Researcher: The target is a PIN domain-containing protein from Paenibacillaceae.

Target sequence: MTRNHSGYLFDSNIVIAILDNDHAAVKLVRQAQEEQRRIFFSTITECEVLSGVKHNQFLIAERLFSPRHMIHVDSAVSRKAASMQSEQRSKGRKIKTPDALIIATASTANLVLVSRDSDMNFVTNEYGMTLLKI

Starting minibinder sequence: MKKKKKLEFKNPNGEKFTIPIDPDTEFDDARLLITINFAKQSSKEEFLKQVDKAEKKVKKELKKLRELQ

Predicted starting complex, target first:
């Protein structure tokens, strides 16, 4: 199998938007399908989504998080997240640890970070990452 | 230029979607797309039935494609 483009790492807000049938999020999933891009999630996103969804969405959310789409937080990701948090704190930007771990996951795995969070715009210019906002 | 077979499905709203597959397609990628496209089901029981049916069809078609290669 050949994939022509980088895969996506969806953050929590994107997964929640999918569960709520948000038009932009659904369009992105179709686009990923057409472009043959794999979709991944951090275990941080799994925690945030499963702890936050309503009970009638829990089963559907749980099925999204199959093991082959999950990326675990290991020490390398954790250390990169810590470095990013420290660097950004010295510039006056506070990054919550879950966000830093998700950003570091995308960076380490060379994935396109997909987010609605305007607070993540710095990743492109400061870390050379690809950010796709919807 | 790889050509993928597009398996067609309908969600309960009557909207069609496709799952592209080829012999190299990982089942879990197709499974994710199935789950997302059926996520707006009105009941948990109907969601599980439709997802199970779609997953079985994808598994069967993937097996056929791999046997032809």
């Amino acid at each position: 199998m050949t994939r022509n483009h980088s895969g996506y790492l969806f953050d929590s807000n994107i997964v929640i938007a999918i569960l709520d049938n948000d038009h932009a999020a659904v369009k992105l999933v179709r686009q990923a399908q057409e472009e043959q891009r794999r979709i991944f999630f951090s275990t941080i996103t799994e925690c945030e989504v499963l702890s936050g969804v309503k009970h009638n969405q829990f089963l559907i959310a749980e099925r999204l998080f199959s093991p082959r789409h999950m990326i675990h937080v290991d020490s390398a990701v954790s250390r990169k997240a810590a470095s990013m948090q420290s660097e950004q704190r010295s510039k006056g930007r506070k990054i919550k640890t879950p966000d830093a771990l998700i950003i570091a996951t995308a960076s380490t795995a060379n994935l396109v970070l997909v987010s609605r969070d305007s607070d993540m715009n710095f990743v492109t210019n400061e870390y050379g990452m690809t950010l796709l906002k919807i | 230029m790889k050509k993928k077979k597009k398996l067609e499905f309908k969600n309960p709203n009557g909207e069609k979607f496709t799952i592209p597959i080829d012999p190299d397609t990982e089942f879990d990628d197709a499974r994710l797309l199935i789950t997302i496209n059926f996520a707006k089901q009105s009941s948990k029981e109907e969601f599980l039935k439709q997802v199970d049916k779609a997953e079985k069809k994808v598994k069967k078609e993937l097996k056929k494609l791999r046997e032809l290669q």

All structures and binding outcomes here are computed predictions, not measurements.

What's the likely effect of Pro20Val and Thr35Tyr in the binder?

Modeller: Likely a gain in binding, so both carry forward. Binder position 20 loses its contact with target Gln33. Thr35 lay against target Arg63 and Leu64, while Tyr35 meets only Arg63. The binder also shifts, ending its Glu55 salt bridge to that arginine but separating its Arg31 from the like charge. Less repulsion may help, though neither edit can be credited alone.

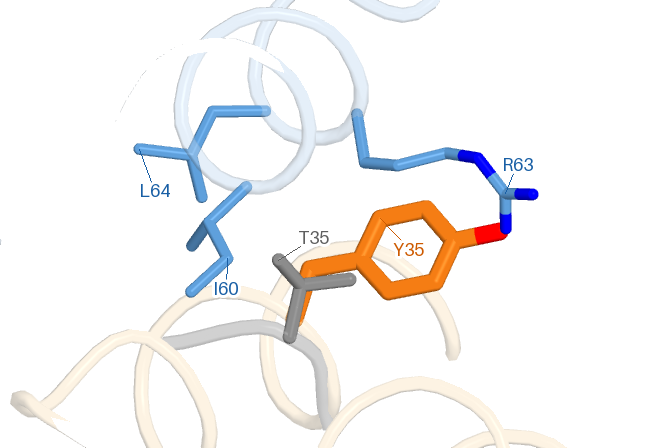
Thr35Tyr near target Ile60, Arg63 and Leu64, with the old side chain gray, the new one orange and target residues blue. In every panel, a dashed line is a polar contact in that particular model; only those that persist from model to model count as bonds in the text.

Researcher: Assuming the Asp22Glu variant were built, would it beat the running best?

Modeller: Probably not; it is predicted to fall short. The loop aspartate only grazes target Met1 and Gln36, while the longer glutamate hydrogen-bonds to Gln36. The contacts don't explain the loss.

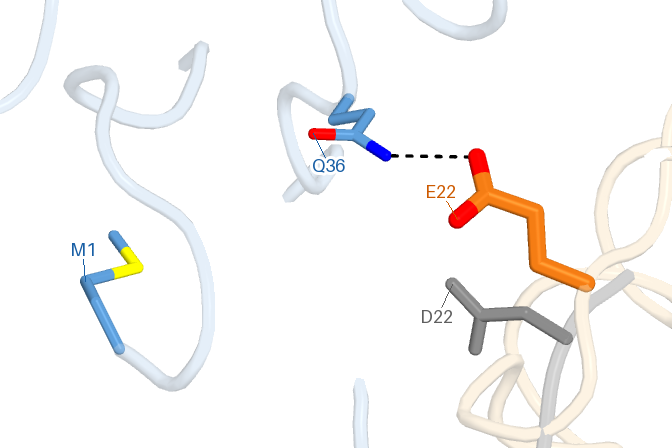
Asp22Glu beside target Met1 and Gln36.

Researcher: Can you tell me whether Asp28Phe with Arg31Gln improves or worsens binding?

Modeller: Worsens it, in the prediction. In the binder's first helix, Phe28 keeps the contact with target Arg68 and the backbone hydrogen bond to His69, but cannot form the aspartate's salt bridge to Arg68. Position 31 has no lasting contact either way. Losing the charge may matter, but the second edit and a shifted pose blur the cause.

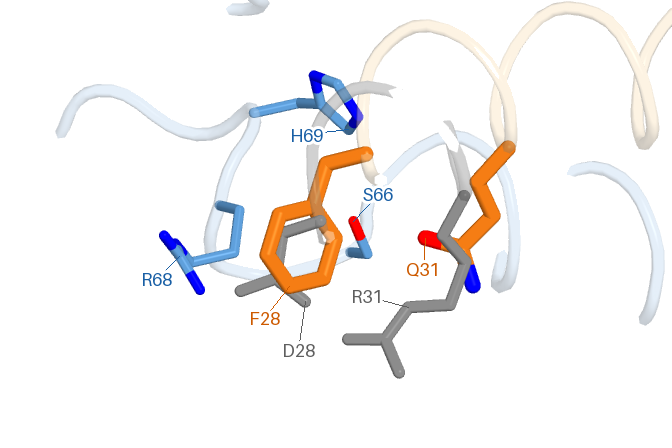
Asp28Phe and Arg31Gln with target Ser66, Arg68 and His69.

Researcher: Is the Asp29Asn variant a stronger or weaker binder than the running best?

Modeller: Weaker, as modelled. The aspartate forms a salt bridge with target Arg38; the neutral asparagine instead meets target Gln33 and hydrogen-bonds to the Arg37 backbone. The binder shifts, suggesting that the charge helps position its first helix.

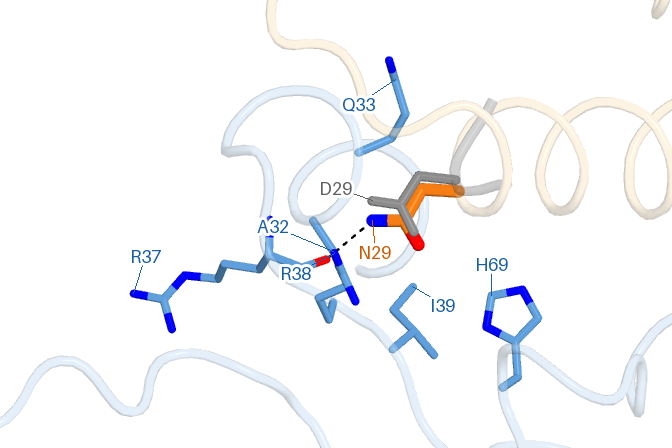
Asp29Asn, with the old binder laid onto the new pose, near target Gln33, Arg37 and Arg38.

Researcher: What's the likely effect of Asn37Tyr?

Modeller: A predicted gain in binding, and it joins the running best. On the first helix, asparagine scarcely reaches target Val29. Tyrosine lies across target Val26, Val29 and Arg30 and hydrogen-bonds to Gln33. Its ring probably covers nonpolar surface that a smaller side chain leaves exposed.

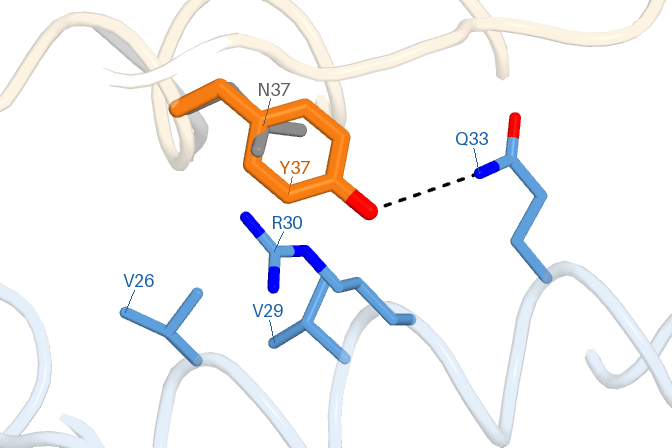
Asn37Tyr with target Val26, Val29, Arg30 and Gln33.

Researcher: Would a variant with Tyr37Gln and Gln41Met beat the running best?

Modeller: Probably not; it is expected to bind less well. Gln37 merely brushes target Val26, giving up the tyrosine's packing and hydrogen bond. Binder loop position 41 makes no stable contact before or after, so the missing ring is the likelier cause.

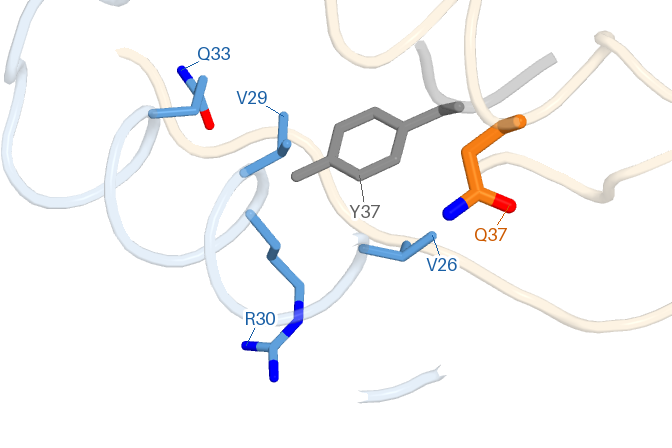
Tyr37Gln with target Val26, Val29, Arg30 and Gln33.

Researcher: Do Val20Thr and Lys44Ile together improve or worsen binding?

Modeller: Neither; the prediction looks neutral, so they aren't kept. Binder position 20 now has a backbone hydrogen bond to target Gln33, which threonine preserves. On the second helix, Ile44 adds target Ile60 to the lysine's Leu59 contact, without evident benefit.

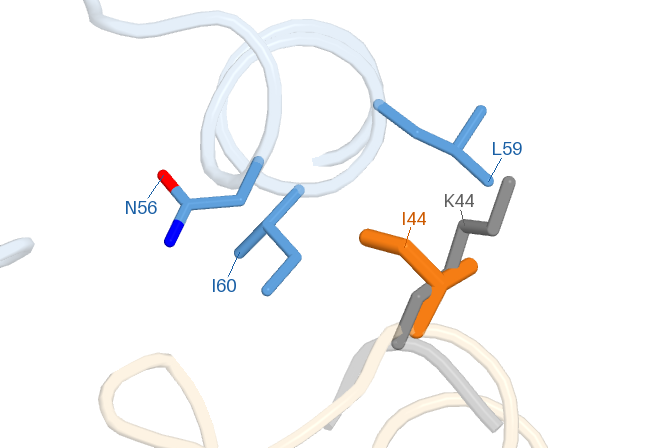
Lys44Ile near target Asn56, Leu59 and Ile60.

Researcher: Is a variant with Asn13Glu, Phe17Glu and Lys44Asp stronger or weaker than the running best?

Modeller: Stronger, by prediction, and all three carry forward. Binder Asn13 and Phe17 only skimmed target Asn21 and Arg30, respectively. Now Glu13, in a loop, hydrogen-bonds to Asn21, and Glu17, on the second strand, forms a salt bridge with Arg30. Asp44 keeps the contact with target Leu59. The new polar pairings plausibly help, though no edit is isolated.

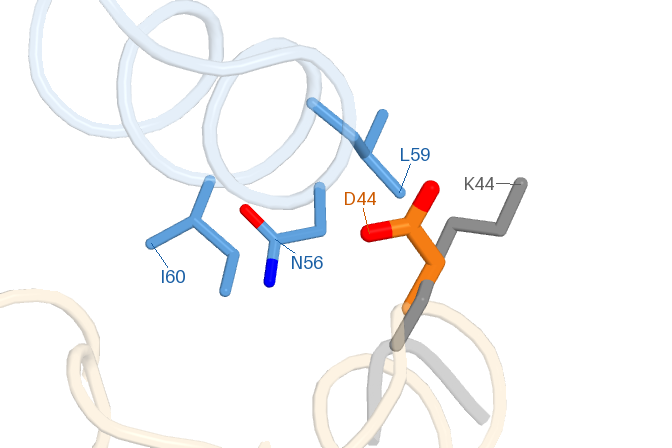
Lys44Asp near target Asn56, Leu59 and Ile60.

Researcher: What's the likely effect of Asp22Thr with Asp28Glu?

Modeller: A computed gain in binding, so both are kept. Position 22 still just grazes target Gln36. Glu28 rests against target Arg68 without the old salt bridge, while binder Asp29 switches its bridge from target Arg38 to Arg68. Binder Glu26 also reaches Arg68, and Val20 meets target Glu34. The gain may come from this wider rearrangement.

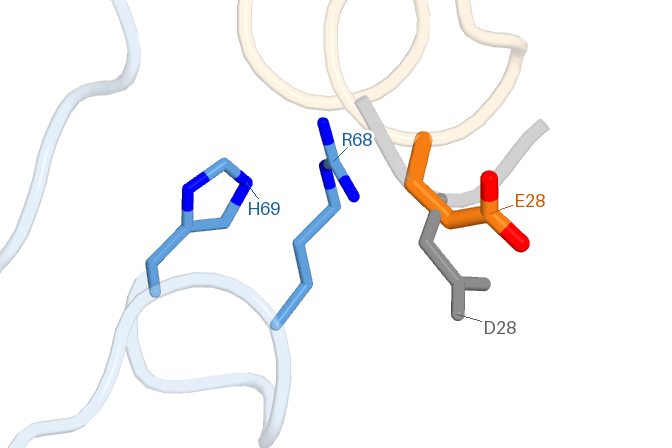
Asp28Glu beside target Arg68 and His69.

Researcher: If a variant with Lys3Leu and Tyr35Thr were built, would it beat the running best?

Modeller: Probably not; it falls short in the prediction. Position 3 holds no target contact either way. Thr35 hydrogen-bonds to target Arg63 and regains Leu64, but the ring against Arg63 is gone, and binder Arg31 again approaches that positive charge. Repulsion may offset the added contacts.

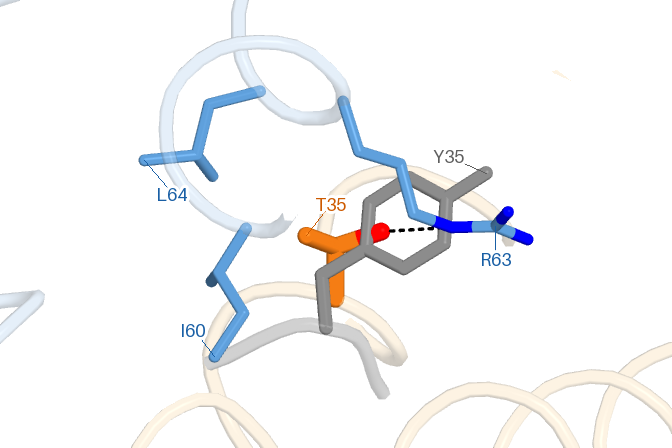
Tyr35Thr near target Ile60, Arg63 and Leu64.

Researcher: Can you tell me whether Leu33Ala with Tyr35Thr improves or worsens binding?

Modeller: Neither; it is modelled as neutral, and the running best stands. In the first helix, Leu33 touches target Val29, Arg30 and Gln33, while alanine reaches only Gln33. Thr35 trades ring packing for a hydrogen bond to target Arg63 and contact with Leu64. New hydrogen bonds from binder Val20 and Thr25 to target Gln36 may compensate for the smaller side chains.

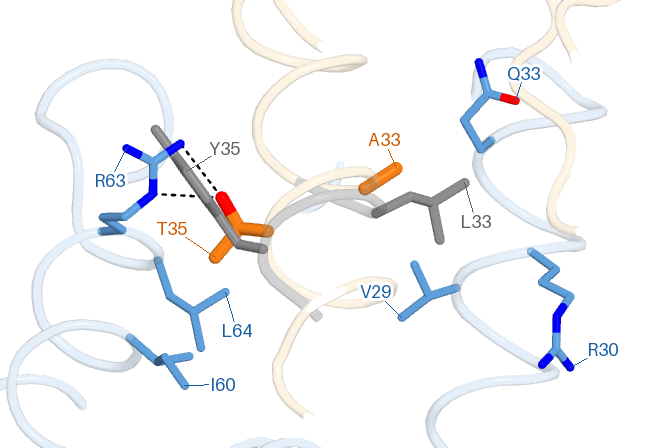
Leu33Ala and Tyr35Thr with target Val29, Arg30, Gln33, Arg63 and Leu64.

Researcher: Is a variant with Phe27Ile, Tyr35Thr and Lys59Glu a stronger or weaker binder?

Modeller: Weaker than the running best, as computed. Binder positions 27 and 59 have no lasting target contact before or after. Position 35 exchanges target Arg63 for Leu64. Binder Glu26 gains salt bridges, but Glu13 and Glu17 lose their bonds to target Asn21 and Arg30. Those losses may contribute, though no single edit can be blamed.

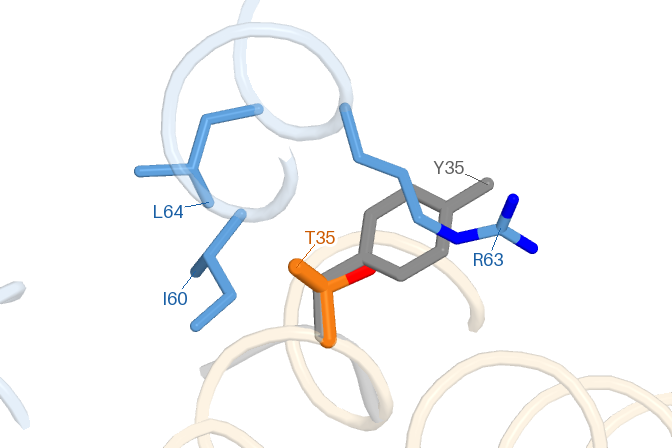
Tyr35Thr beside target Ile60, Arg63 and Leu64.

Researcher: What's the likely effect of Lys2Glu?

Modeller: Likely no real change in predicted binding, so it isn't kept. This residue near the binder's start goes from no stable contact to grazing target Met1, probably too little for the charge reversal to matter.

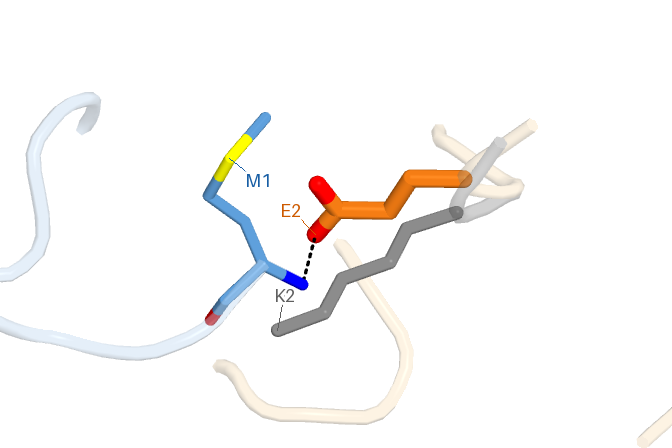
Lys2Glu near target Met1.

Researcher: Assuming the Lys40Val variant were built, would it beat the running best?

Modeller: Probably not; weaker binding is predicted. The loop lysine lightly touches target Leu19, Asp20 and Asn21, whereas valine settles against Asn21. A nonpolar group may suit that polar spot poorly, but contacts around target Arg68 also rearrange, leaving the cause uncertain.

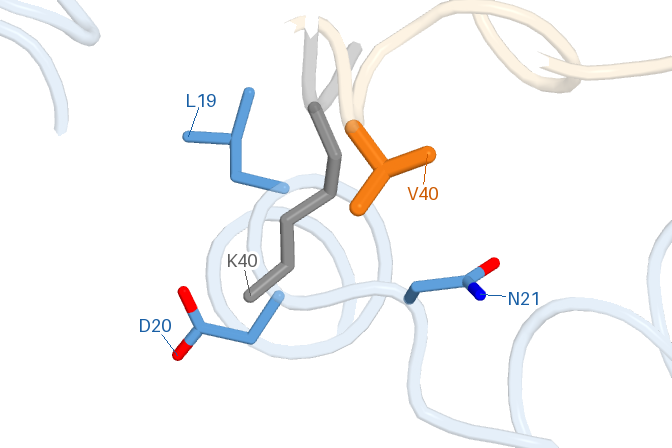
Lys40Val with target Leu19, Asp20 and Asn21.

Researcher: Do Val20Ser, Glu26Gln and Leu32Met together improve or worsen binding?

Modeller: Neither; they look neutral in the model and aren't kept. Ser20 retains the backbone bond to target Gln33 but loses Glu34, and Gln26 lets go of target Arg68. In the first helix, Met32 keeps target Ile39 and His69, trading Leu64 for Val29 and Phe41. That largely nonpolar patch seems to accept either hydrophobic side chain.

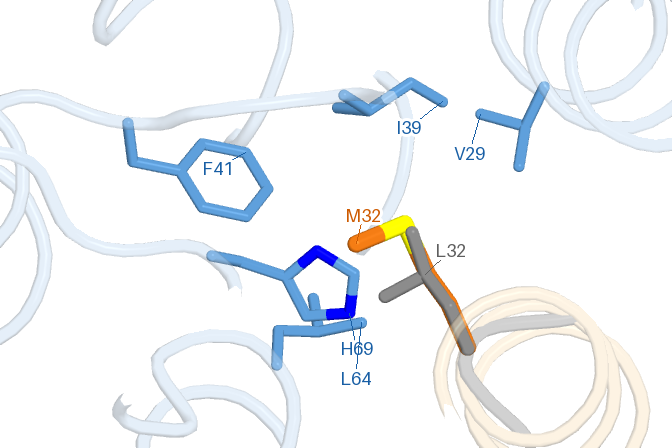
Leu32Met among target Val29, Ile39, Phe41, Leu64 and His69.

Researcher: Is the variant with Lys59Glu alone stronger or weaker than the running best?

Modeller: Neither; it is predicted to be about on par, and lysine stays. Neither side chain engages the target from this second-helix position. That suggests the earlier loss with this edit owed more to Phe27Ile, Tyr35Thr or the combination.

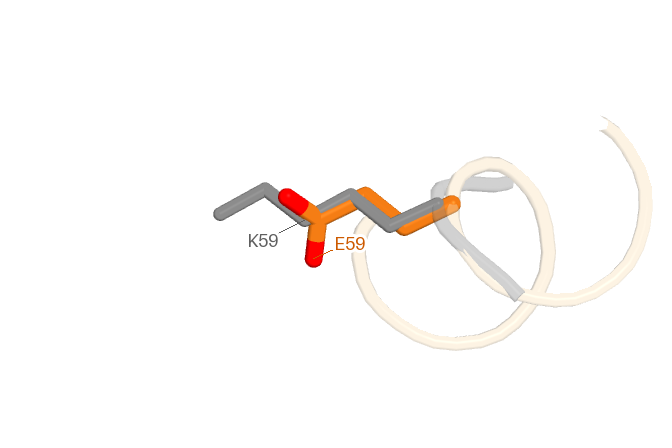
Lys59Glu, with no target residue close enough to be drawn.

Researcher: What's the likely effect of Leu33Gln?

Modeller: A predicted loss in binding. The new glutamine still touches target Gln33 and hydrogen-bonds to the target's Val29 backbone, but loses leucine's packing on Val29 and Arg30. Since alanine was tolerated alongside Tyr35Thr, polarity may be more of a problem than lost packing.

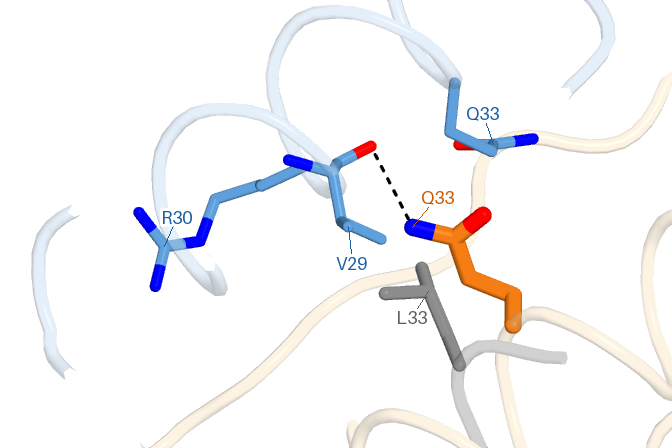
Leu33Gln with target Val29, Arg30 and Gln33.

Researcher: Would Leu33Gln combined with Tyr37Thr beat the running best?

Modeller: Probably not; it is predicted to fall far short. Binder position 33 again loses its packing on target Val29 and Arg30, while position 37 and neighbouring Ile36 both lose target Val26. The drop exceeds that of Leu33Gln alone, suggesting that the tyrosine helps hold this helix against the target.

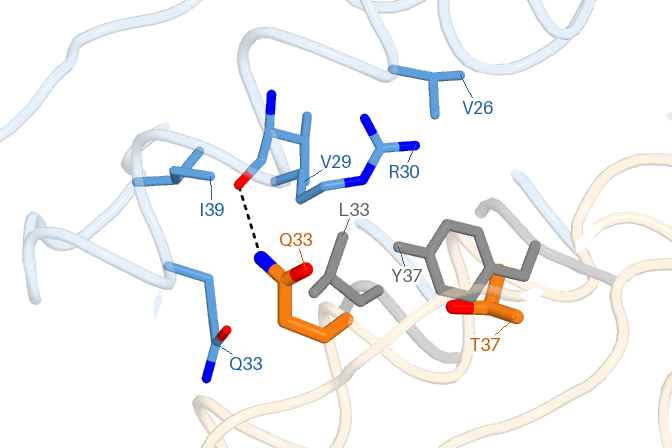
Leu33Gln and Tyr37Thr with target Val26, Val29, Arg30, Gln33 and Ile39.

Researcher: Which design is best overall?

Modeller: The one carrying Asn13Glu, Phe17Glu, Pro20Val, Asp22Thr, Asp28Glu, Thr35Tyr, Asn37Tyr and Lys44Asp. It is predicted to bind far better than the start, with a confidently modelled interface.

Final sequence: MKKKKKLEFKNPEGEKETIVITPDTEFEDARLLIYIYFAKQSSDEEFLKQVDKAEKKVKKELKKLRELQ

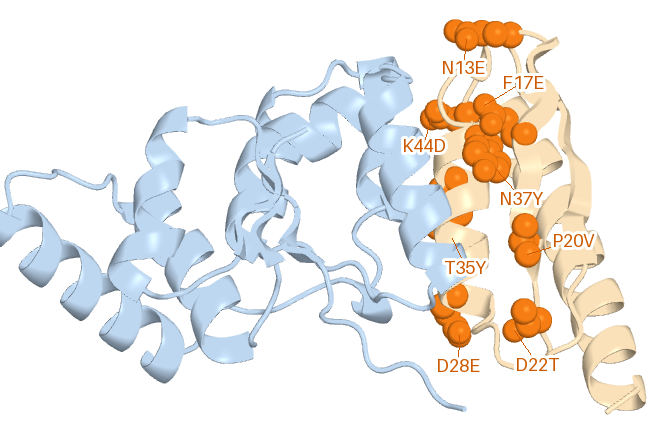
The whole final complex, with the target pale blue, the binder pale orange and side chains that differ from the start as orange spheres.

Researcher: What does this target want from a binder?

Modeller: The predictions favor a hydrophobic helix face: binder Leu32 against target Ile39, Leu64 and His69, and binder Leu33, Ile36 and Tyr37 over the patch around target Val26 and Val29. Tyr37 has the clearest support. Binder Tyr35 on target Arg63 is generally preferred to threonine, though it never changed alone. From the second helix, Asp44, Phe47 and Leu48 cover target Leu59 and Ile60.

Around that core, they favor acidic binder residues: Glu13 by target Asn21, Glu17 by target Arg30, and Glu26, Glu28 and Asp29 by target Arg68, although most of that evidence comes from combined edits. They disfavor neutralizing binder Asp29, or placing glutamine at 33, smaller polar residues at 37 or valine at 40. An extra hydrogen bond or nonpolar contact does not by itself mean better predicted binding.